Biochemist: Which surface of Microbacterium adenine phosphoribosyltransferase does this nanobody cover? I number both chains sequentially, without an antibody scheme.

Target: MDETPGIPETYTAQMGSQHVTLPVIPVSEDLSIALMMVIDQPVSVIETAGRELAAHFAGAAPDIVVAPATLGIPVAIEVTRALGLDDYVILQKTRKVHLGDALEAPVHAITSTSSASLLLDRARLDDIRGRRVLFVDDVISTGSSSGAALALLEQAGADIVGVGALLAEGDGWPDALASYADRLFALGRIPLFPR

Starting nanobody: EVQLVESGGGLVRAGGSLRLSCAASLRDPDYIVNLMGWFRQDPGKEREFVAAIVMSNGYTSYPDSVKGRFTISKDNARNAVYLQMNNLKPEDTAVYYCAVRAGRYGKSGRGLYWGQGTQVTVSS

Folding the sequences together gives this model.
Amino acid sequence: MDETPGIPETYTAQMGSQHVTLPVIPVSEDLSIALMMVIDQPVSVIETAGRELAAHFAGAAPDIVVAPATLGIPVAIEVTRALGLDDYVILQKTRKVHLGDALEAPVHAITSTSSASLLLDRARLDDIRGRRVLFVDDVISTGSSSGAALALLEQAGADIVGVGALLAEGDGWPDALASYADRLFALGRIPLFPR
Amino acid sequence: EVQLVESGGGLVRAGGSLRLSCAASLRDPDYIVNLMGWFRQDPGKEREFVAAIVMSNGYTSYPDSVKGRFTISKDNARNAVYLQMNNLKPEDTAVYYCAVRAGRYGKSGRGLYWGQGTQVTVSS
């Protein structure tokens, strides 16, 4: 346990109508974060958050929800359910056997981080091309990962009608996602904890 | 694939109430209605979201401009929704369009279908 003066052990974030208490953990020598592990949250917490996020975007009339693996998956499911939709698309971060000959080239063109890449299953292009897409994730931080995902979706022909997150972290994402400023929404905000 | 029958519009004084109705007729027996609601539009302006309800679970959505004054409800047996509009203001004057999202059960993709619109006029 690394304790730095002035950095709390936990942070209670407002997330829509809910409050969630998150552990604050070091992620580098210079930085701690309030860690939102969607997979450790009660079903009722994620269901309520998904419902509230969906309510914000209902007026945009999205056709399909898209999220990145892995922690975006529970968010995508609950938002899809709450919008009265029955299908969603997950962007993969590693090649899986079911992807086969996926659109690695488009992901290759936009991914930049060490061995990290985003993959869109070619079999899902018809679910995205020309469709009104709501992109969601658990946490948007710098916005660079979300930006890469959105660029891939636009290359696939998506009409991005919304960008949603449970929590927005720090202050970098507004600049990184400036072209989506009028359709971007998070249920809550969490600070970064510089060390 | 989906036909909508809207009713309930008209002229009302400020502070009054109206109730809009919308029923969906499905030509394909395998179609289900997922989401129903209303948008409204003044001439020369963008269409504005008013209310929606998810038919399977009753989740509702409203913008701040109507929250607390408008209530949407559903009747699954009729594939119908109702918009109770209370404490109406001149600013609520618009053409109200029923909107329905529907598609085949178990298949991806949902179509968005619109009614012909019904006029609501609120006089001061």
């Amino acid at each position: 346990m690394d304790e730095t003066p002035g950095i709390p052990e936990t942070y209670t974030a407002q997330m829509g109508s809910q409050h969630v208490t998150l552990p604050v953990i070091p992620v580098s020598e210079d930085l701690s974060i309030a860690l939102m592990m969607v997979i450790d949250q009660p079903v009722s917490v994620i269901e309520t958050a998904g419902r509230e996020l969906a309510a914000h975007f209902a007026g945009a009339a999205p056709d399909i929800v898209v999220a990145p693996a892995t922690l975006g998956i529970p968010v995508a499911i609950e938002v899809t359910r709450a919008l009265g939709l029955d299908d969603y698309v997950i962007l993969q971060k590693t090649r899986k056997v079911h992807l086969g000959d996926a659109l690695e080239a488009p992901v290759h063109a936009i991914t930049s981080t060490s061995s990290a890449s985003l993959l869109l299953d070619r079999a899902r292009l018809d679910d995205i091309r020309g469709r009104r897409v709501l992109f969601v994730d658990d946490v948007i931080s710098t916005g660079s990962s979300s930006g890469a995902a959105l660029a891939l979706l636009e290359q696939a022909g998506a009409d991005i009608v919304g960008v949603g997150a449970l929590l927005a972290e720090g202050d970098g994402w507004p600049d990184a996602l400036a072209s989506y400023a009028d359709r971007l929404f998070a249920l809550g905000r969490i600070p970064l904890f510089p060390r | 694939e989906v036909q909508l029958v809207e009713s309930g519009g008209g002229l009302v004084r400020a502070g009054g109430s109206l109730r809009l109705s919308c029923a969906a007729s499905l030509r394909d027996p395998d179609y289900i209605v997922n989401l129903m609601g209303w948008f409204r539009q003044d001439p020369g302006k963008e269409r504005e979201f008013v209310a929606a309800i998810v038919m399977s679970n009753g989740y509702t959505s409203y913008p701040d401009s109507v929250k607390g004054r408008f209530t949407i409800s559903k009747d699954n047996a009729r594939n119908a929704v109702y918009l109770q509009m209370n404490n109406l203001k001149p600013e609520d004057t618009a053409v109200y369009y029923c909107a329905v999202r529907a598609g085949r059960y178990g298949k991806s993709g949902r179509g968005l279908y619109w009614g012909q619109g019904t006029q609501v006029t609120v006089s001061s």

Structural biologist: It covers the target's helical residues E47, R51, A55 and A82, and loops bearing A61 to D63 and G84 to D87. Every structure and outcome here is computed, with none measured at the bench.

Biochemist: The first trial makes the binder substitution N34L, in CDR1.

Structural biologist: It is predicted to be damaging. N34 rests on target G84 and hydrogen-bonds to its backbone, whereas the leucine variant has no reliable placement. This spot may prefer a polar side chain.

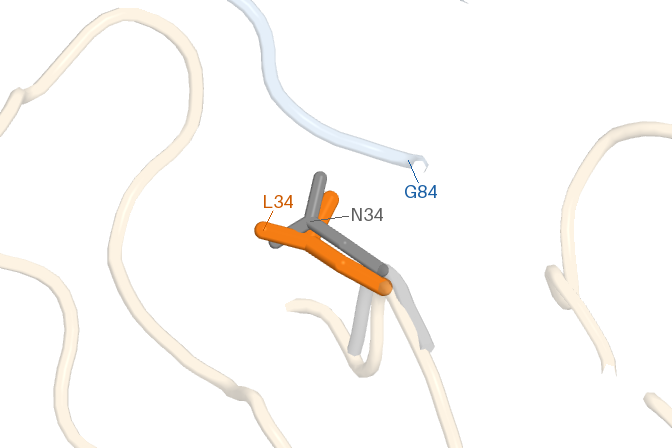
N34L near target G84, with the old side chain gray, the new one orange and target residues blue. In every panel, a dashed line is a polar contact in that particular model; the text follows the consensus of the predictions, so the two can differ.

Biochemist: What about N57R with S61D, both in CDR2?

Structural biologist: That pair is predicted to be severely damaging. N57 has no consistent contact, while S61 sits against target A55, and the changed binder finds no convincing pose. Charge beside that alanine may be unwelcome, but either substitution could be responsible.

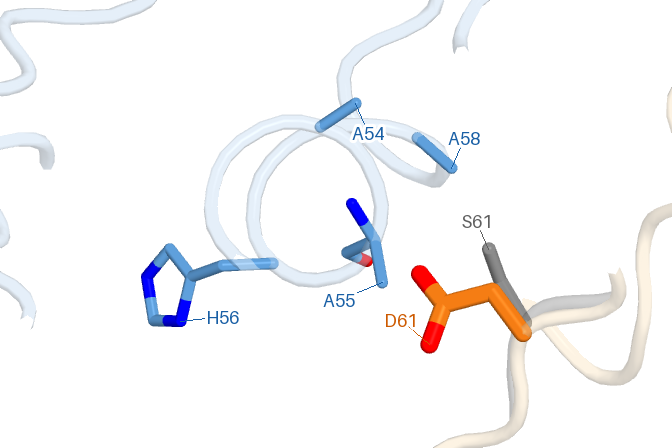
S61D overlaid on the earlier pose, near target A55 and A58.

Biochemist: And two CDR2 lysines, V54K and S61K?

Structural biologist: They too are predicted to be very damaging. V54 lies against target G84 and S61 against A55, neither offering a countercharge. That mismatch could explain why the pose becomes uncertain, though the lysines' effects cannot be separated.

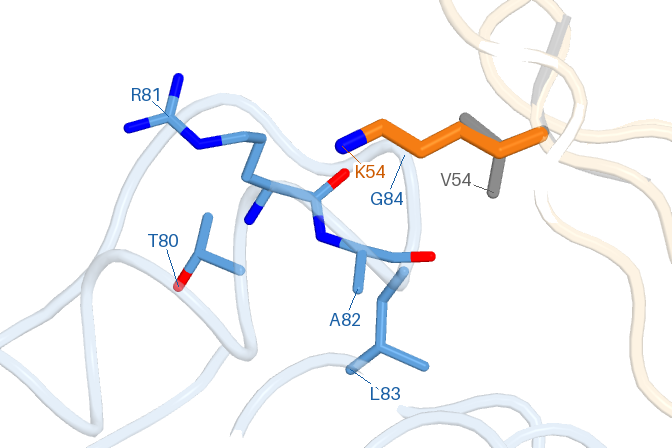
V54K superimposed on the earlier pose, near target L83 and G84.

Biochemist: Next comes Y59K in CDR2 with R101K in CDR3.

Structural biologist: The prediction is heavily damaging. Y59 hydrogen-bonds to target E47 and packs against R51 and A82. R101 forms a salt bridge with target D63, bonds to the A61 and P62 backbone, and touches L85. Lysine offers neither an aromatic ring nor arginine's branched hydrogen-bonding tip, and no dependable pose remains.

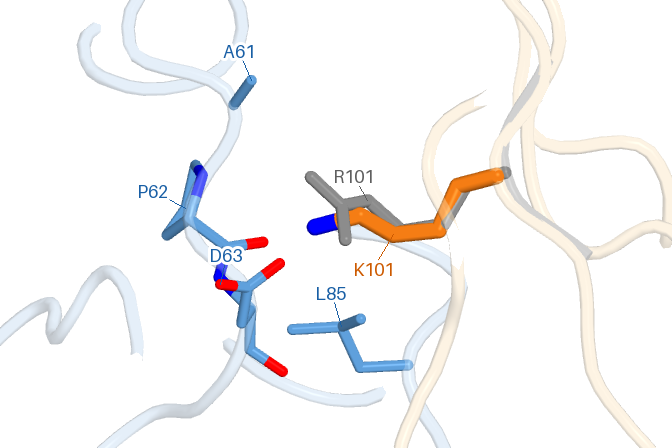
R101K placed on the earlier pose, beside target A61, P62, D63 and L85.

Biochemist: How does Y59A fare alone?

Structural biologist: It is predicted to be severely damaging, with no trustworthy pose. A methyl group presumably cannot reach target E47 or cover R51 and A82 as tyrosine does.

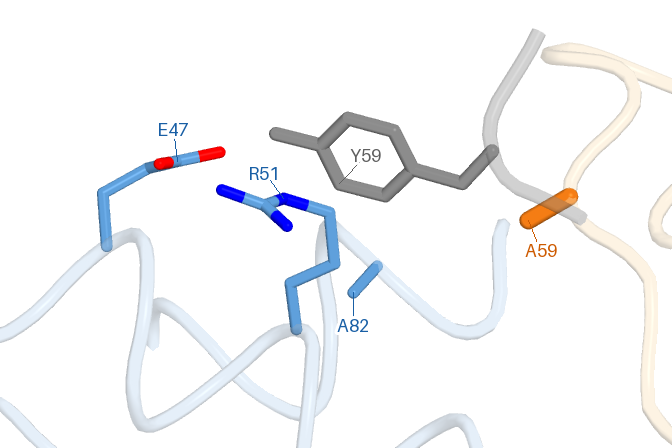
Y59A with target E47, R51 and A82.

Biochemist: What does S108D do in CDR3?

Structural biologist: It is predicted to be tolerated, without gain. Serine touches target D87, whereas aspartate has no steady partner, perhaps because the acids repel. Binder K107 meets D87 instead but approaches the like-charged target R124, and N34 loses its hydrogen bond. The starting design remains the running best.

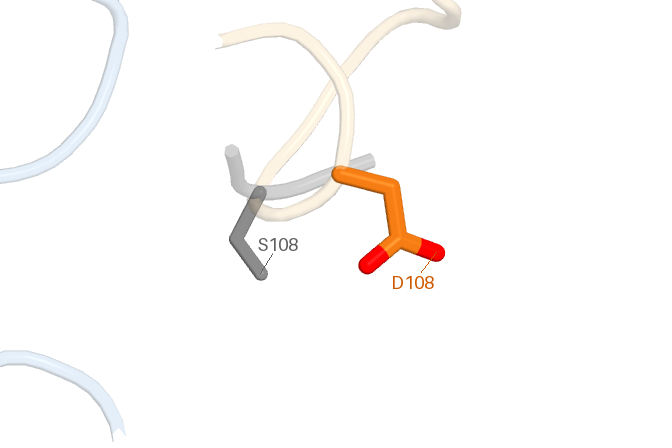
S108D, with the old binder overlaid on the new pose and no target residue close enough to draw.

Biochemist: Now take D30T in CDR1 with G103S in CDR3.

Structural biologist: Together they are predicted to be advantageous, and both enter the running best. Neither position steadily touches the target, before or after. Binder S108 gains a hydrogen bond to target D87, while N34 loses its G84 contacts and R110 its salt bridge with D86. An effect on loop shape is possible, but the contacts don't explain the gain.

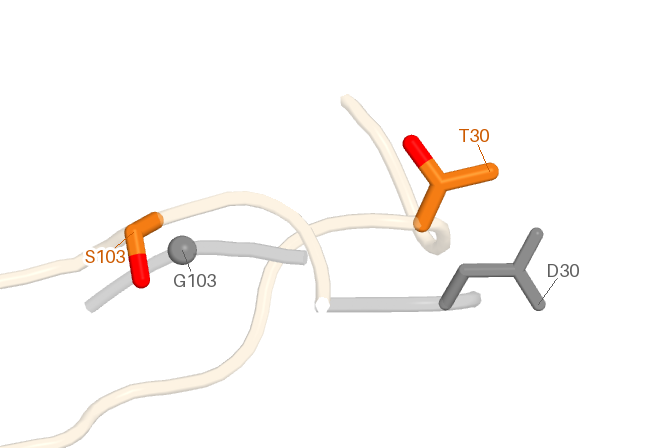
D30T and G103S, with no target residue near enough to show.

Biochemist: What happens with V54S on that design?

Structural biologist: It is predicted to be strongly damaging. Valine now nestles against target L83 and G84, and with serine the binder cannot be placed reliably. The smaller, polar side chain probably sacrifices useful nonpolar packing.

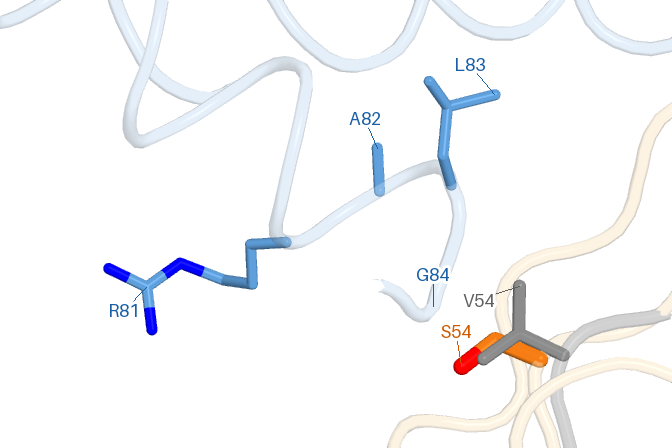
V54S beside target L83 and G84.

Biochemist: And S61L?

Structural biologist: Leucine is predicted to be tolerated, but is not carried forward. It keeps target A55 and adds A58, suggesting room for an uncharged, larger group. Binder S108 gains a bond to the backbone of target D87, while V54 loses L83, so the changes may cancel.

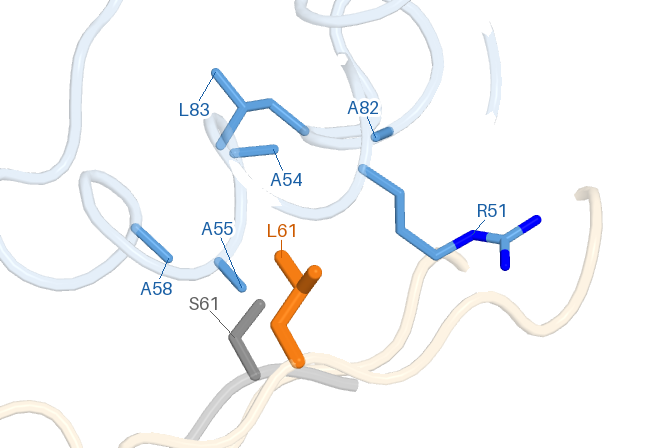
S61L near target A55 and A58.

Biochemist: What about L112A, in CDR3?

Structural biologist: The shortening is predicted to be very damaging. L112 leans on target A61, and the alanine variant lacks a credible pose. Leucine's bulk may seal that contact or support the loop.

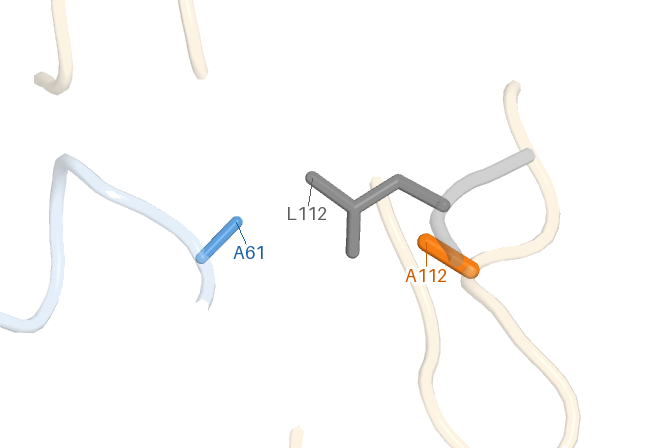
L112A next to target A61.

Biochemist: Suppose V54S comes with R101K.

Structural biologist: This combination is predicted to be severely damaging. No settled pose replaces valine's packing on target L83 and G84 or arginine's bonds to A61, P62 and D63. Since V54S is already very damaging alone, this says little about lysine.

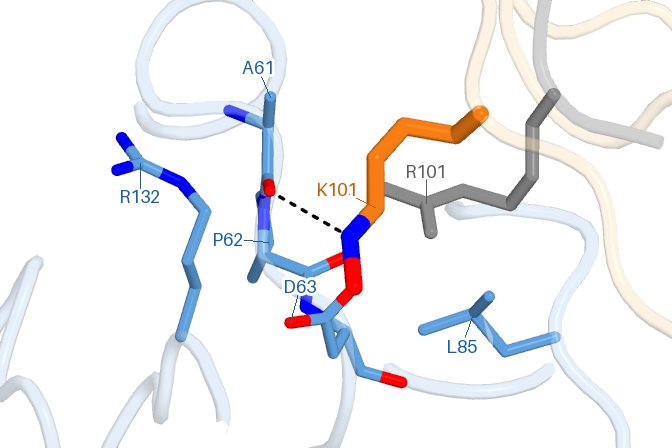
R101K near target A61, P62 and D63.

Biochemist: How about Y59F with S108D?

Structural biologist: The pair is predicted to be damaging. Phenylalanine still packs against target R51 and A82 but lacks the hydroxyl for E47, and aspartate gives up serine's hydrogen bond to D87. Either loss could matter, since S108D was tolerated before that serine bond appeared.

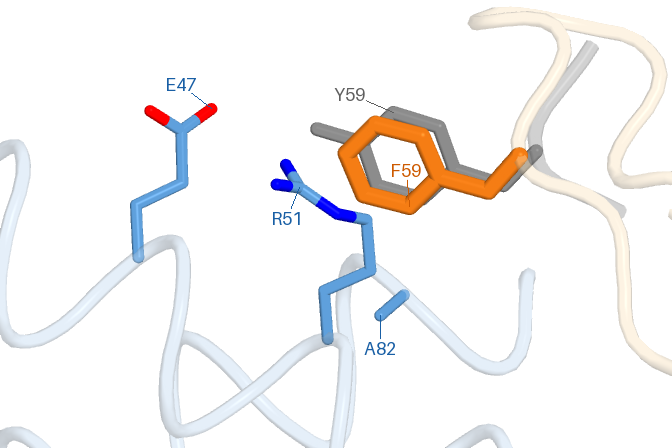
Y59F with target E47, R51 and A82.

Biochemist: And Y59R by itself?

Structural biologist: Arginine is predicted to be heavily damaging, leaving the pose unresolved. It could in principle pair with target E47, but it would trade a ring packed on R51 and A82 for a positive charge near R51. The site seems to favor an aromatic group.

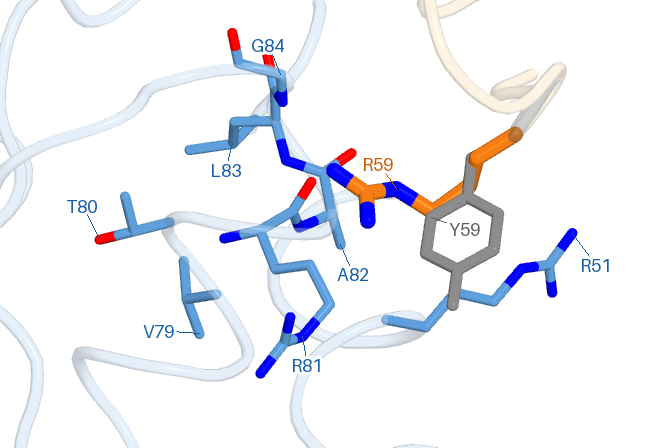
Y59R overlaid on the earlier pose, near target R51 and A82.

Biochemist: What follows from S61R with L112G?

Structural biologist: They are predicted to be severely damaging, and no convincing complex emerges. Arginine brings charge where serine meets target A55, and glycine removes the side chain resting on A61. Given L112A, the second change might suffice.

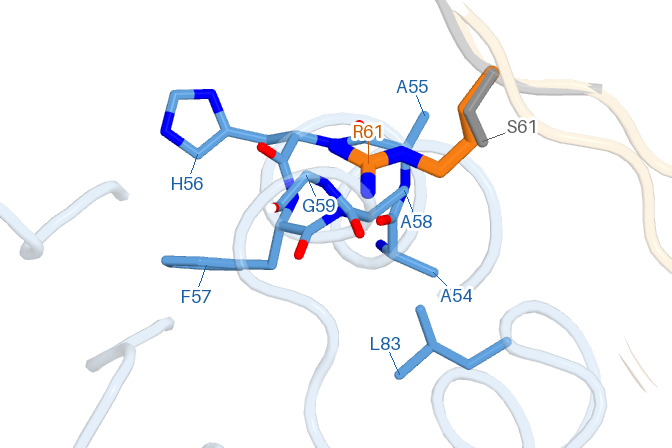
S61R superimposed on the earlier pose, near target A55, A58 and G59.

Biochemist: And S61R with G109S, in CDR3?

Structural biologist: Again the prediction is very damaging, with no reliable pose. G109 only grazes target D63 and R131, though glycine may permit a backbone turn that serine resists. Every trial placing charge at binder position 61, by target A55, fares badly, but always alongside another substitution.

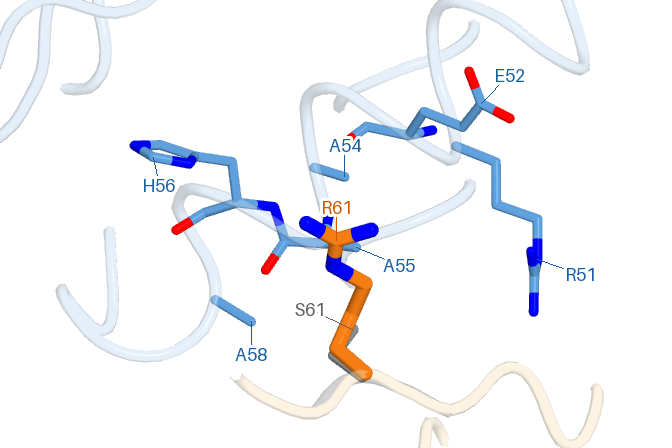
S61R placed on the earlier pose, near target R51, A55 and A58.

Biochemist: Next are N57Y and T60H, in CDR2.

Structural biologist: These are predicted to be advantageous, and both join the running best. N57 now hydrogen-bonds to the backbone of target R81, while tyrosine both bonds to R81 and packs against it, as aromatic rings often do with arginine. Position 60 has no steady contact either way, and V54 loses target L83. Tyrosine is the likelier contributor, though no variant isolates it.

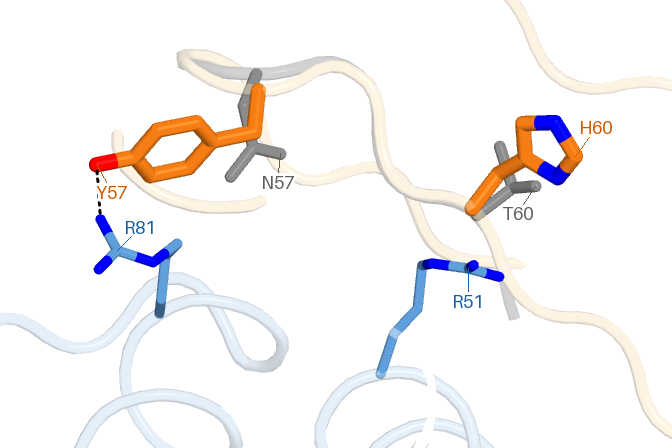
N57Y and T60H, with target R51 and R81.

Biochemist: What does R110N do in CDR3?

Structural biologist: It is predicted to be tolerated, leaving the running best unchanged. R110 bonds to the backbone of target D126 and packs on the like-charged R131, which asparagine merely brushes. Lost contact and relieved repulsion may balance.

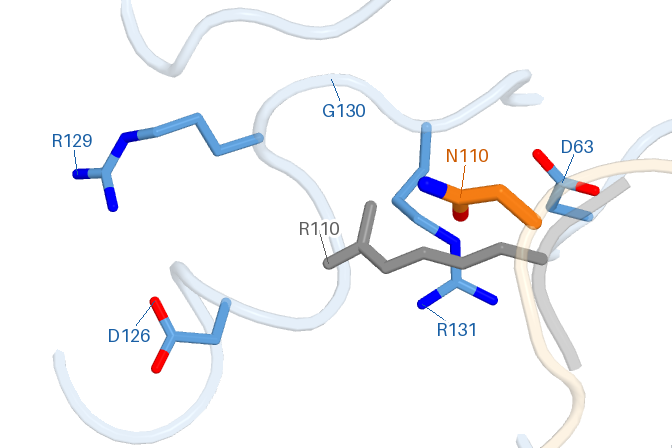
R110N near target D126 and R131.

Biochemist: And N34R, in CDR1?

Structural biologist: It is predicted to be strongly advantageous and becomes the running best. Asparagine by now hardly reaches target G84, whereas arginine packs against D86 and forms a salt bridge with it. Binder V54 regains target L83, and G106 and G109 gain backbone hydrogen bonds to D86 and R131. Reaching that acid may help seat CDR3.

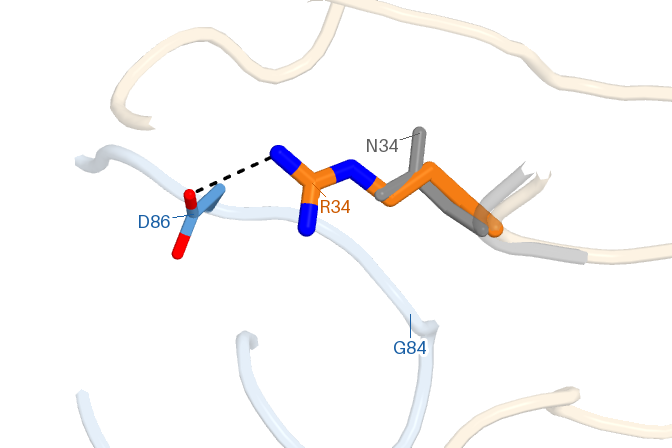
N34R with target G84 and D86.

Biochemist: Which design comes out best overall?

Structural biologist: The one carrying D30T, N34R, N57Y, T60H and G103S, which is predicted to be far better than the start and has a confidently modelled interface.

Its sequence: EVQLVESGGGLVRAGGSLRLSCAASLRDPTYIVRLMGWFRQDPGKEREFVAAIVMSYGYHSYPDSVKGRFTISKDNARNAVYLQMNNLKPEDTAVYYCAVRASRYGKSGRGLYWGQGTQVTVSS

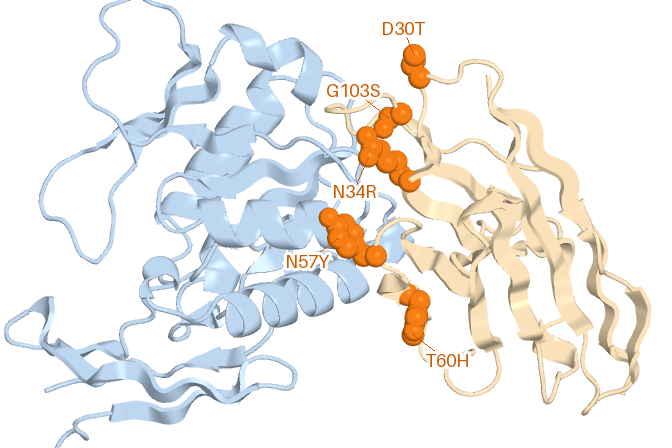
The whole final complex, with the target pale blue, the binder pale orange and side chains differing from the start as orange spheres.

Biochemist: So what does this target want from a binder?

Structural biologist: Along the target's acidic loops, the predictions favor binder R34 reaching D86, with R101 pairing with D63 and S108 hydrogen-bonding to D87, although R101 is never changed alone. On the helices they favor Y59 bridging target E47, R51 and A82, and probably Y57 against R81. They also favor nonpolar packing, with binder V54 on target L83 and G84, L112 on A61, and the unvaried framework residue F49 on A58 and G59.

Binder position 61 accepts serine or leucine, and position 110 arginine or asparagine. The predictions argue against leucine at 34, shrinking V54 or L112, removing the ring at 59 and, less certainly, putting charge at 54 or 61.